Student: Which surface does this minibinder cover on its target, an archaeal metal-dependent repressor of the DtxR family?

Target sequence: MPKFILQQVESSYLLELYRAHENQHTPTTGELAKAFAVKPASAVDVLNRLSEKKLVTKIGWGKFSLTPRGHAVALRVIHNHRILETFFHKELGLETDKACIEASRIDYAIGDEVVIRLCQRLNNPSTCIHGKEVKHPRCAQK

Starting binder: ESRIRRKLRRFARKQERARESGDLTLDEAEALFDEAEDLAEFVLNSPEATDEDKEIAFDLLADALYIYLEVEES

Here is the predicted structure of the unmutated complex.
Amino acid sequence: MPKFILQQVESSYLLELYRAHENQHTPTTGELAKAFAVKPASAVDVLNRLSEKKLVTKIGWGKFSLTPRGHAVALRVIHNHRILETFFHKELGLETDKACIEASRIDYAIGDEVVIRLCQRLNNPSTCIHGKEVKHPRCAQK
Amino acid sequence: ESRIRRKLRRFARKQERARESGDLTLDEAEALFDEAEDLAEFVLNSPEATDEDKEIAFDLLADALYIYLEVEES
């Protein structure tokens, strides 16, 4: 079993924190709860599980941020997500919202070899279907 | 070139040599990851670090994670 196994809900929170980081924002637990349509206690429970995995750290009242480890894990998952949604939209013809939903079902669990081959099939895109940067930490191994 | 950038470049070469060797043990890959993590924490807490320095440090840590996972699966 890989050391950094995530549940889907844990991955979703990491990605939300990563996307917020891209926008120079650290969301509150209330903002995360609203984003996922859950009670604040539910958001805190997920953040505590991520903290136990050393992927986030509490930085103030109702605020968590990615640790460097959490950032590295989030980078891997966001790369998988953005490659998958590009493939689903571009090659399979899914509408963008559907492509994102389907990518979210598997981005936390998909193997790196599969994503690398998908990335190559897509000619190593620099931006996703939403115009966000696609970083290629694995692809930098050229 | 700044002291921080030199540290980042030195680690990047160490990591690349380790990747190219093709014979890392799991313990060696974990040690490389831990070193990249310590470097990223150092850069993050350094007042002279630029945004580019931080981005490089996080990219190097992400690369170390990929190396670790690849060795773990082999």
């Amino acid at each position: 079993m890989p050391k950094f196994i995530l549940q889907q809900v844990e991955s979703s929170y990491l990605l939300e924190l990563y996307r917020a980081h891209e926008n120079q924002h650290t969301p509150t637990t209330g903002e995360l709860a609203k984003a996922f349509a859950v009670k604040p206690a539910s958001a805190v429970d997920v953040l505590n599980r991520l903290s136990e995995k050393k992927l986030v750290t509490k930085i103030g009242w109702g605020k968590f941020s990615l640790t460097p480890r959490g950032h590295a894990v989030a980078l891997r998952v966001i790369h998988n997500h953005r490659i998958l949604e590009t493939f689903f939209h571009k090659e399979l013809g899914l509408e963008t919202d559907k492509a994102c939903i389907e990518a979210s079902r598997i981005d936390y669990a998909i193997g790196d070899e599969v994503v690398i081959r998908l990335c190559q099939r897509l000619n190593n895109p620099s931006t996703c279907i939403h115009g966000k940067e696609v970083k290629h930490p694995r692809c930098a191994q050229k | 070139e700044s002291r921080i950038r030199r540290k980042l470049r030195r680690f990047a070469r160490k990591q690349e040599r380790a990747r190219e060797s093709g014979d890392l043990t799991l313990d060696e890959a974990e040690a490389l990851f831990d070193e990249a993590e310590d470097l990223a924490e150092f850069v993050l807490n350094s007042p002279e670090a630029t945004d580019e320095d931080k981005e490089i440090a996080f990219d190097l840590l992400a690369d170390a994670l990929y190396i670790y996972l690849e060795v773990e699966e082999s």

Tutor: Its second and third helices lie across the target's helical stretch from P68 to R76, reaching the N-terminus and the loop around K135 to R138. Every structure and binding effect here is a computational prediction, with no experimental measurement behind it.

Student: Taking the starting binder as the baseline, what do the mutations L44M and E55D do?

Tutor: L44 rests against target P68, and E55 forms a salt bridge with target K135. The pair is expected to reduce affinity. M44 finds no steady contact, and D55 only grazes K135, perhaps because aspartate is a carbon shorter.

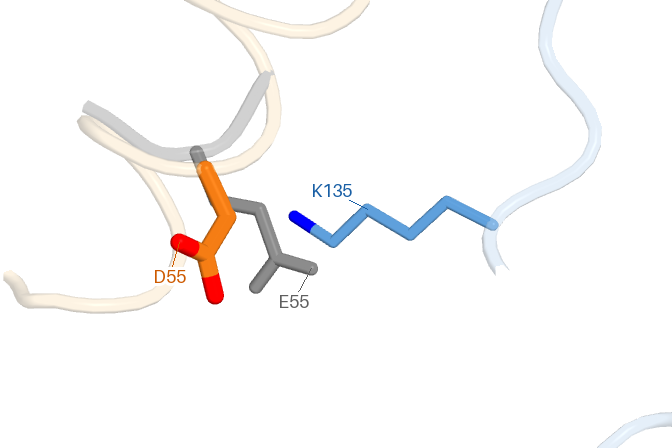
Binder mutation E55D beside target K135, with the old side chain gray, the new one orange and target residues blue. Throughout, dashed lines are the polar contacts of just the one model drawn; some don't hold up in repeat predictions, and the text doesn't count them.

Student: What about E30W with Y66E?

Tutor: E30 pairs with target K3, while Y66 lies against target R76, D112, P137 and R138. This design is predicted to be severely damaging, and no reliable binding arrangement emerges. Losing the broad tyrosine ring may matter, but so may losing the salt bridge.

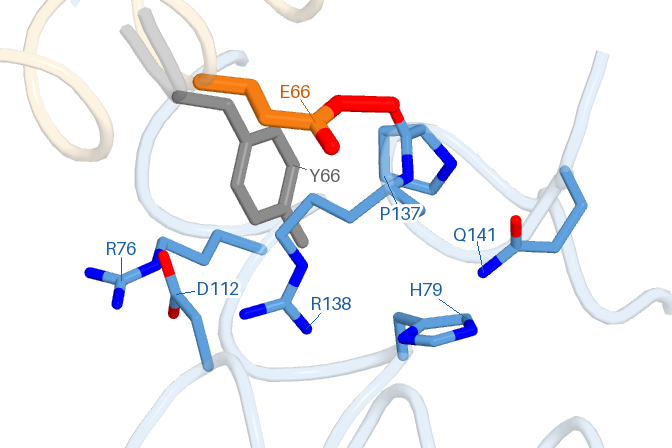
Y66E with target R76, H79, D112, P137, R138 and Q141.

Student: And E30Q with L44F?

Tutor: These replace the binder's partners for target K3 and P68. The combination is computed to be highly unfavorable. The binder's placement becomes uncertain, so lost charge and added bulk are only candidate explanations.

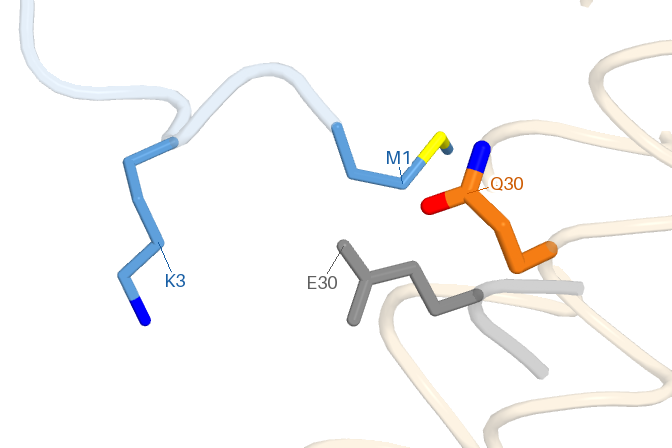
E30Q with target M1 and K3.

Student: How do L61Y and E72F fare?

Tutor: L61 sits against target P68 and A72, and binder E72 meets target P2. A steep drop in affinity is expected, with no dependable model of the complex. Tyrosine may be too large for the space leucine fills, though E72F could contribute.

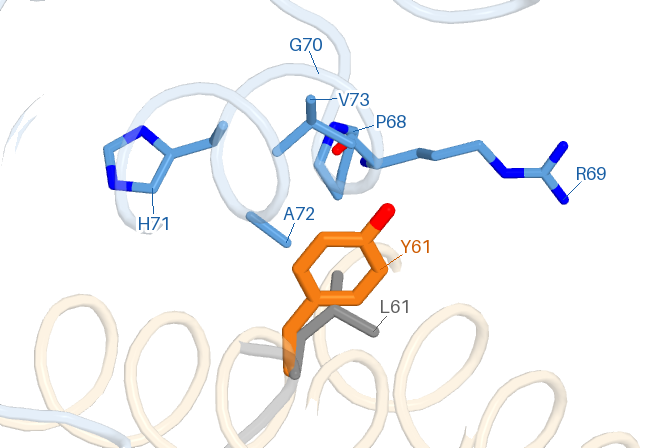
L61Y, overlaid on the earlier design's pose, with target P68, R69, G70, H71, A72 and V73.

Student: What happens with L44V and D63E?

Tutor: L44 contacts target P68, and D63 brushes target P137 and R138. These mutations are expected to enhance affinity, and the design becomes the baseline. V44 and E63 make only light contact, with P68 and P137 respectively, but binder E55 gains a hydrogen bond to target H21, and binder F33 and Y68 reach target M1. The benefit may come from a subtle resettling of the interface.

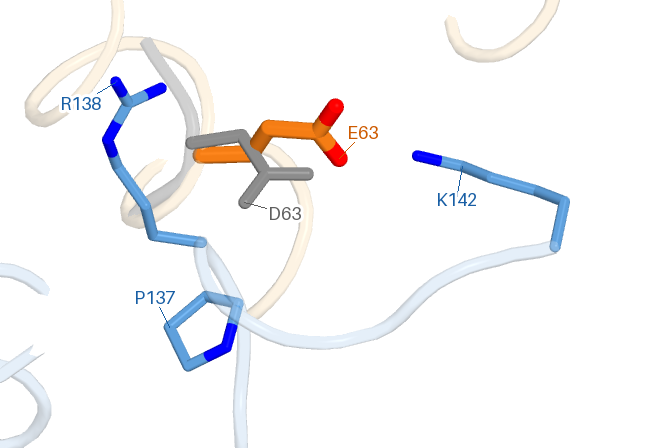
D63E with target P137, R138 and K142.

Student: Building on that, what of A40V and E73R?

Tutor: A40 touches target P68, while E73 has no steady partner. The result is computed to be unfavorable. V40 still meets P68 and R73 skims target D112, but the binder loses its H21 hydrogen bond and the contact between its A62 and target A72. The larger valine may nudge the helices out of place.

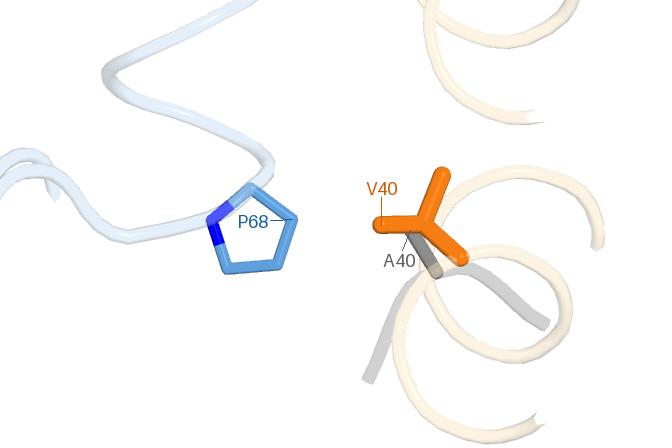
A40V with target P68.

Student: Suppose E55D is paired with Y68L.

Tutor: E55 now engages target H21 and K135, and binder Y68 lies against target M1. The prediction is that this is damaging. D55 holds neither partner, and L68 only brushes target F4. Both designs containing aspartate here lose the salt bridge, suggesting that reach matters as well as charge.

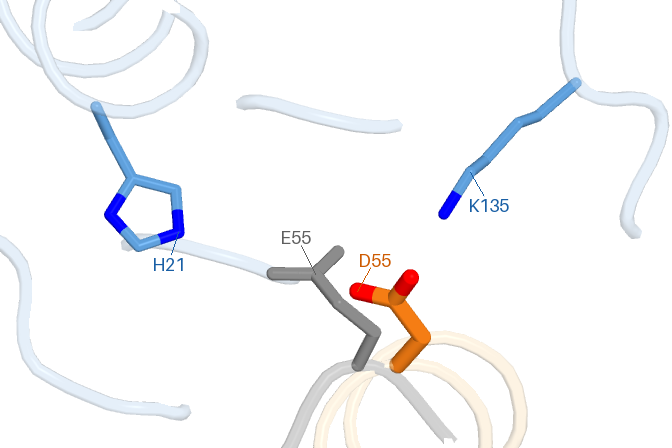
E55D with target H21 and K135.

Student: What do A62G and E63Y do?

Tutor: A62 nestles against target A72, L75 and P137, while E63 grazes P137. They are predicted to be tolerated, without a clear gain, so the baseline stays. Glycine gives up most of alanine's contact, while Y63 spreads over target R138, C139 and A140. The loss and gain may cancel.

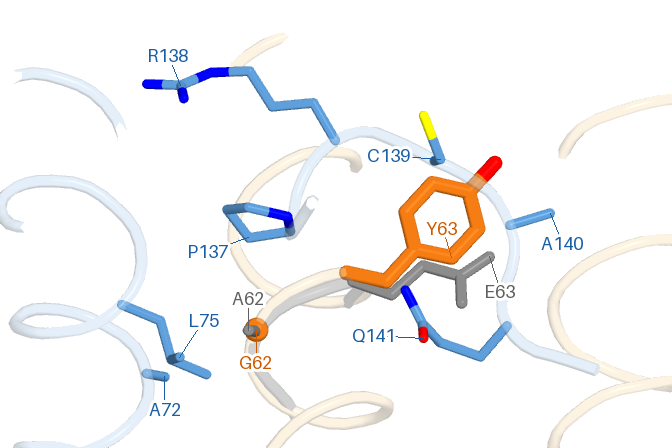
E63Y and A62G with target A72, L75, P137, R138, C139, A140 and Q141.

Student: And F33R with E70R?

Tutor: F33 contacts target M1 and R69, and E70 forms a salt bridge with target R138. Affinity is expected to fall. R33 puts a positive charge beside R69, R70 has no steady partner, and the binder shifts. Arginine probably suits neither spot, since both face target arginines.

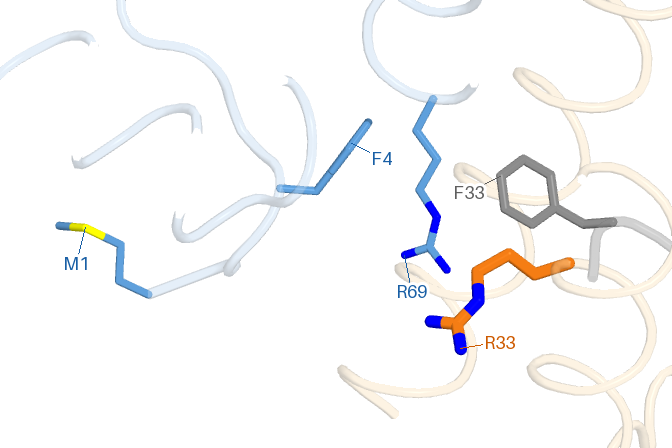
F33R with target M1, F4 and R69.

Student: How about E37Q and L61P?

Tutor: E37 makes a salt bridge with target R69, and L61 covers target P68 and A72. This pair is computed to be very unfavorable, leaving no trustworthy bound structure. Glutamine removes the charge and proline tends to break helices, so either could be responsible.

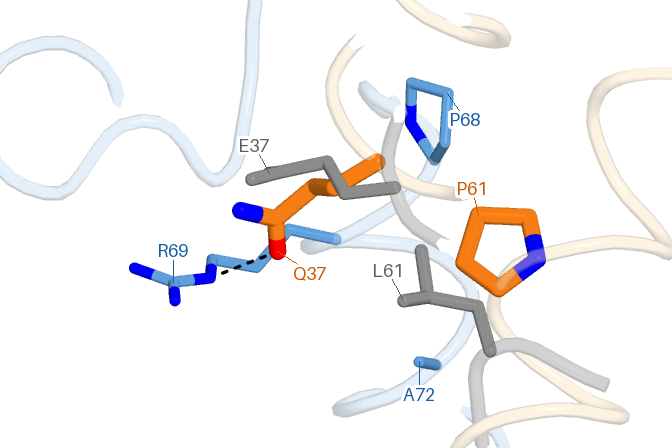
L61P and E37Q with target P68, R69 and A72.

Student: What follows from S21R and D59M?

Tutor: Binder S21 has no steady target contact, and D59 pairs with target K135. The design is predicted to be strongly advantageous and becomes the baseline. R21 remains unengaged, while M59 lies against target L75, K135, P137 and A140. A flexible nonpolar chain plausibly suits this largely hydrophobic patch better than a short acid, although neither mutation appears alone.

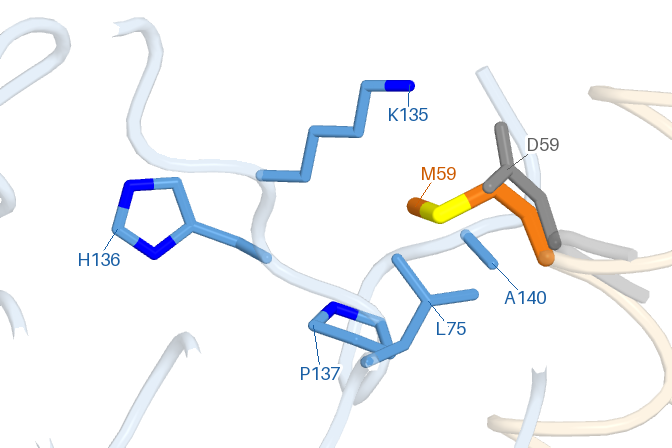
D59M with target L75, K135, H136, P137 and A140.

Student: From there, what about F33M and Y66W?

Tutor: F33 touches target F4 and R69, and Y66 spans target R76, D112, P137 and R138. These mutations are expected to reduce affinity sharply. M33 keeps F4 but loses R69, while W66 picks up target I116 but loses R76 and P137. Tyrosine's particular shape may matter, as a larger ring does not reproduce its contacts.

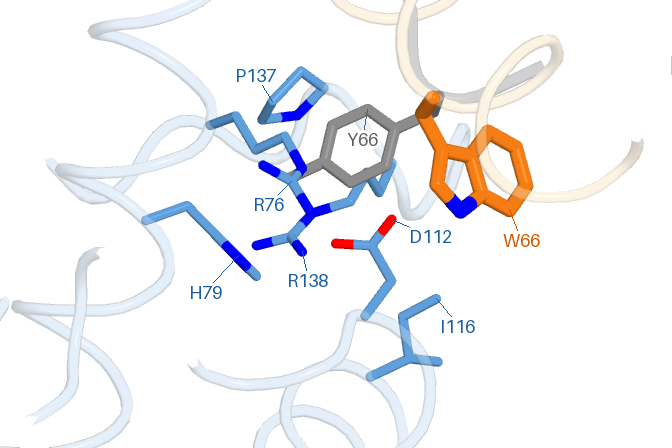
Y66W with target R76, H79, D112, I116, P137 and R138.

Student: And R19N with L69W?

Tutor: R19 brushes target R138, and binder L69 rests on target R76. Affinity is expected to stay about level, so the baseline stands. N19 hydrogen-bonds to R138, and W69 adds target K3 and F4. Binder F33 and L65 lose F4, however, so tryptophan may simply take over their contact.

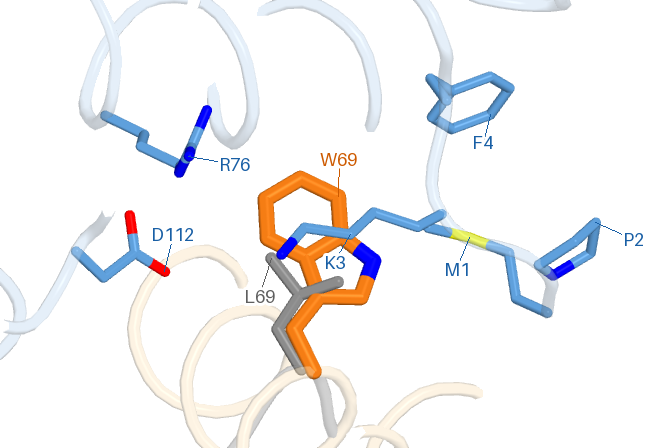
L69W with target M1, P2, K3, F4, R76 and D112.

Student: What do Q15R and E55Y bring?

Tutor: Q15 has no steady partner, while E55 bonds to target H21 and K135. The computed effect is unfavorable. R15 stays unengaged, and Y55 leans on K135 with neither the salt bridge nor the hydrogen bond. Binder M59 also loses K135. As with aspartate, the likely cost is glutamate's polar interactions.

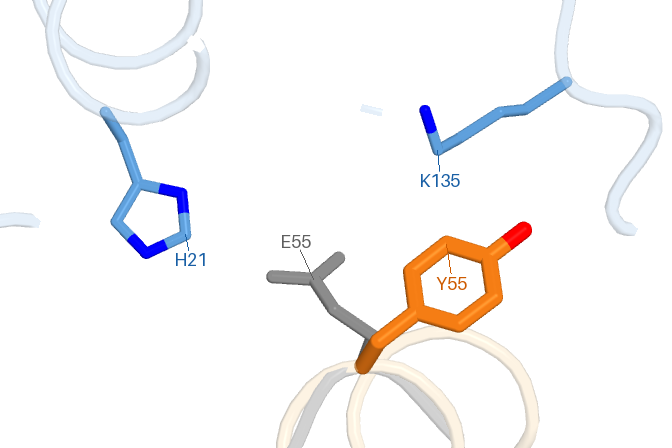
E55Y with target H21 and K135.

Student: How do F33Y and E72A compare?

Tutor: F33 contacts target F4 and R69, and binder E72 skims target M1 and K3. Both together are predicted to be tolerated, though the baseline is kept. Y33 holds F4 without R69, and the new alanine meets M1. Keeping an aromatic ring at 33 may be enough.

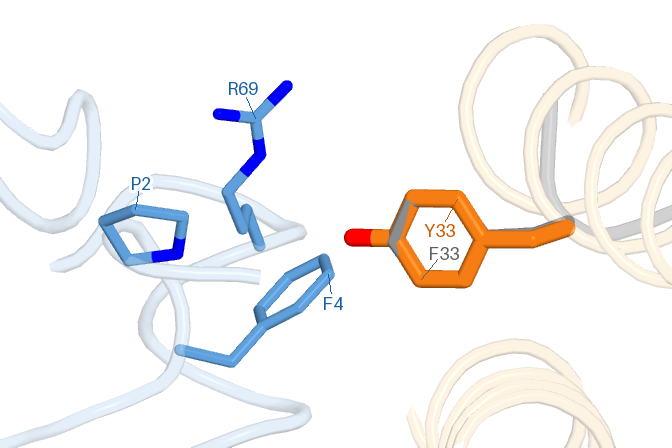
F33Y with target P2, F4 and R69.

Student: What about E16R and D38A?

Tutor: Neither original residue steadily touches the target. The design is computed to be roughly neutral and is not carried forward. Neither replacement finds a partner, which probably explains the lack of effect.

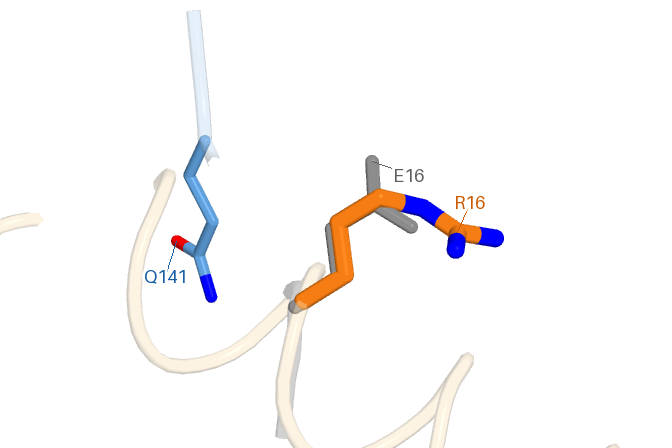
E16R with target Q141.

Student: And D27A with Y68V?

Tutor: D27 has no steady contact, while binder Y68 lies against target M1 and P2. Little change in affinity is expected, and the baseline remains. Neither A27 nor V68 engages the target. The tyrosine therefore seems dispensable, which points toward E55D as the cost in the design containing Y68L.

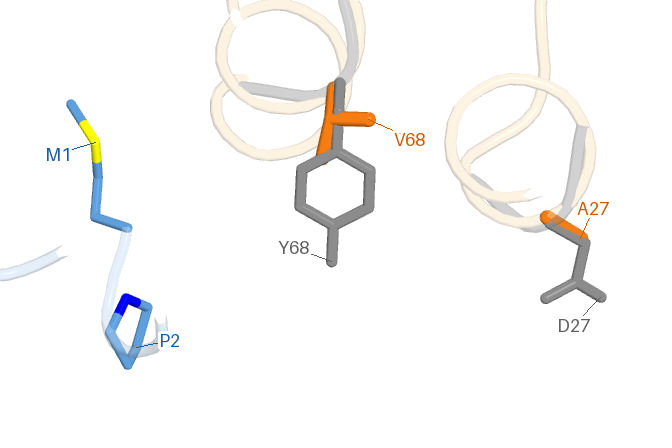
Y68V and D27A with target M1 and P2.

Student: What happens with E30N and L69P?

Tutor: E30 touches target M1 and hydrogen-bonds to its backbone, and binder L69 meets target R76. This is predicted to be highly damaging. Neither new residue keeps a steady contact, and the bonds from binder E55 to target H21 and binder E70 to target R138 disappear. Proline may distort the third helix, though E30N could share the blame.

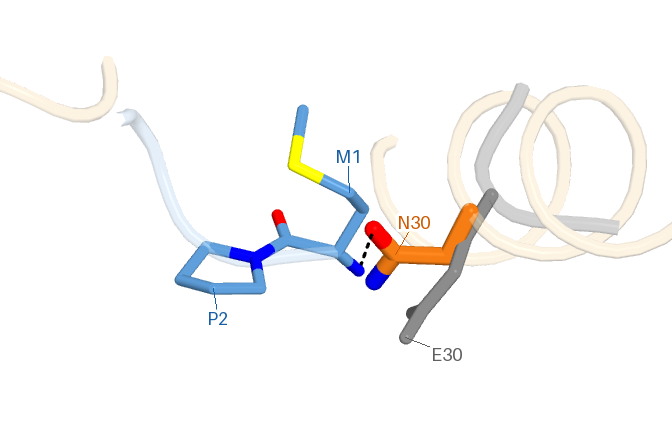
E30N with target M1 and P2.

Student: Which design comes out best overall?

Tutor: The one carrying S21R, L44V, D59M and D63E. Its modelled interface is confident, and it is expected to enhance affinity greatly over the start.

Final binder: ESRIRRKLRRFARKQERARERGDLTLDEAEALFDEAEDLAEFVVNSPEATDEDKEIAFMLLAEALYIYLEVEES

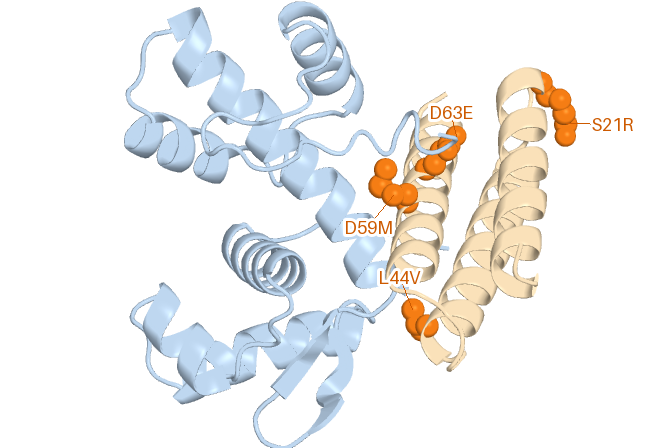
The whole final complex, with the target pale blue, the binder pale orange and side chains that differ from the start as orange spheres.

Student: So what does this target want from a binder?

Tutor: The predictions favor a nonpolar center on the binder's third helix. F58, L61, A62 and L65 cover the target's helix from P68 to L75, with methionine at 59 reaching the patch around L75, P137 and A140. They favor tyrosine at 66, between target R76 and R138, and leucine or tryptophan at 69. On the second helix, they favor an aromatic ring at 33, alanine at 40 and valine at 44.

Around that center, they favor glutamates: binder E55 for target H21 and K135, E37 for R69, E70 for R138 and E30 for the N-terminus. Binder positions 68 and 72 allow some smaller side chains.

They disfavor prolines in the third helix, arginines facing target arginines, a bulky ring at 61, and replacing E30, E55 or Y66. Because the mutations come in pairs, each preference is an inference, firmest where several designs agree.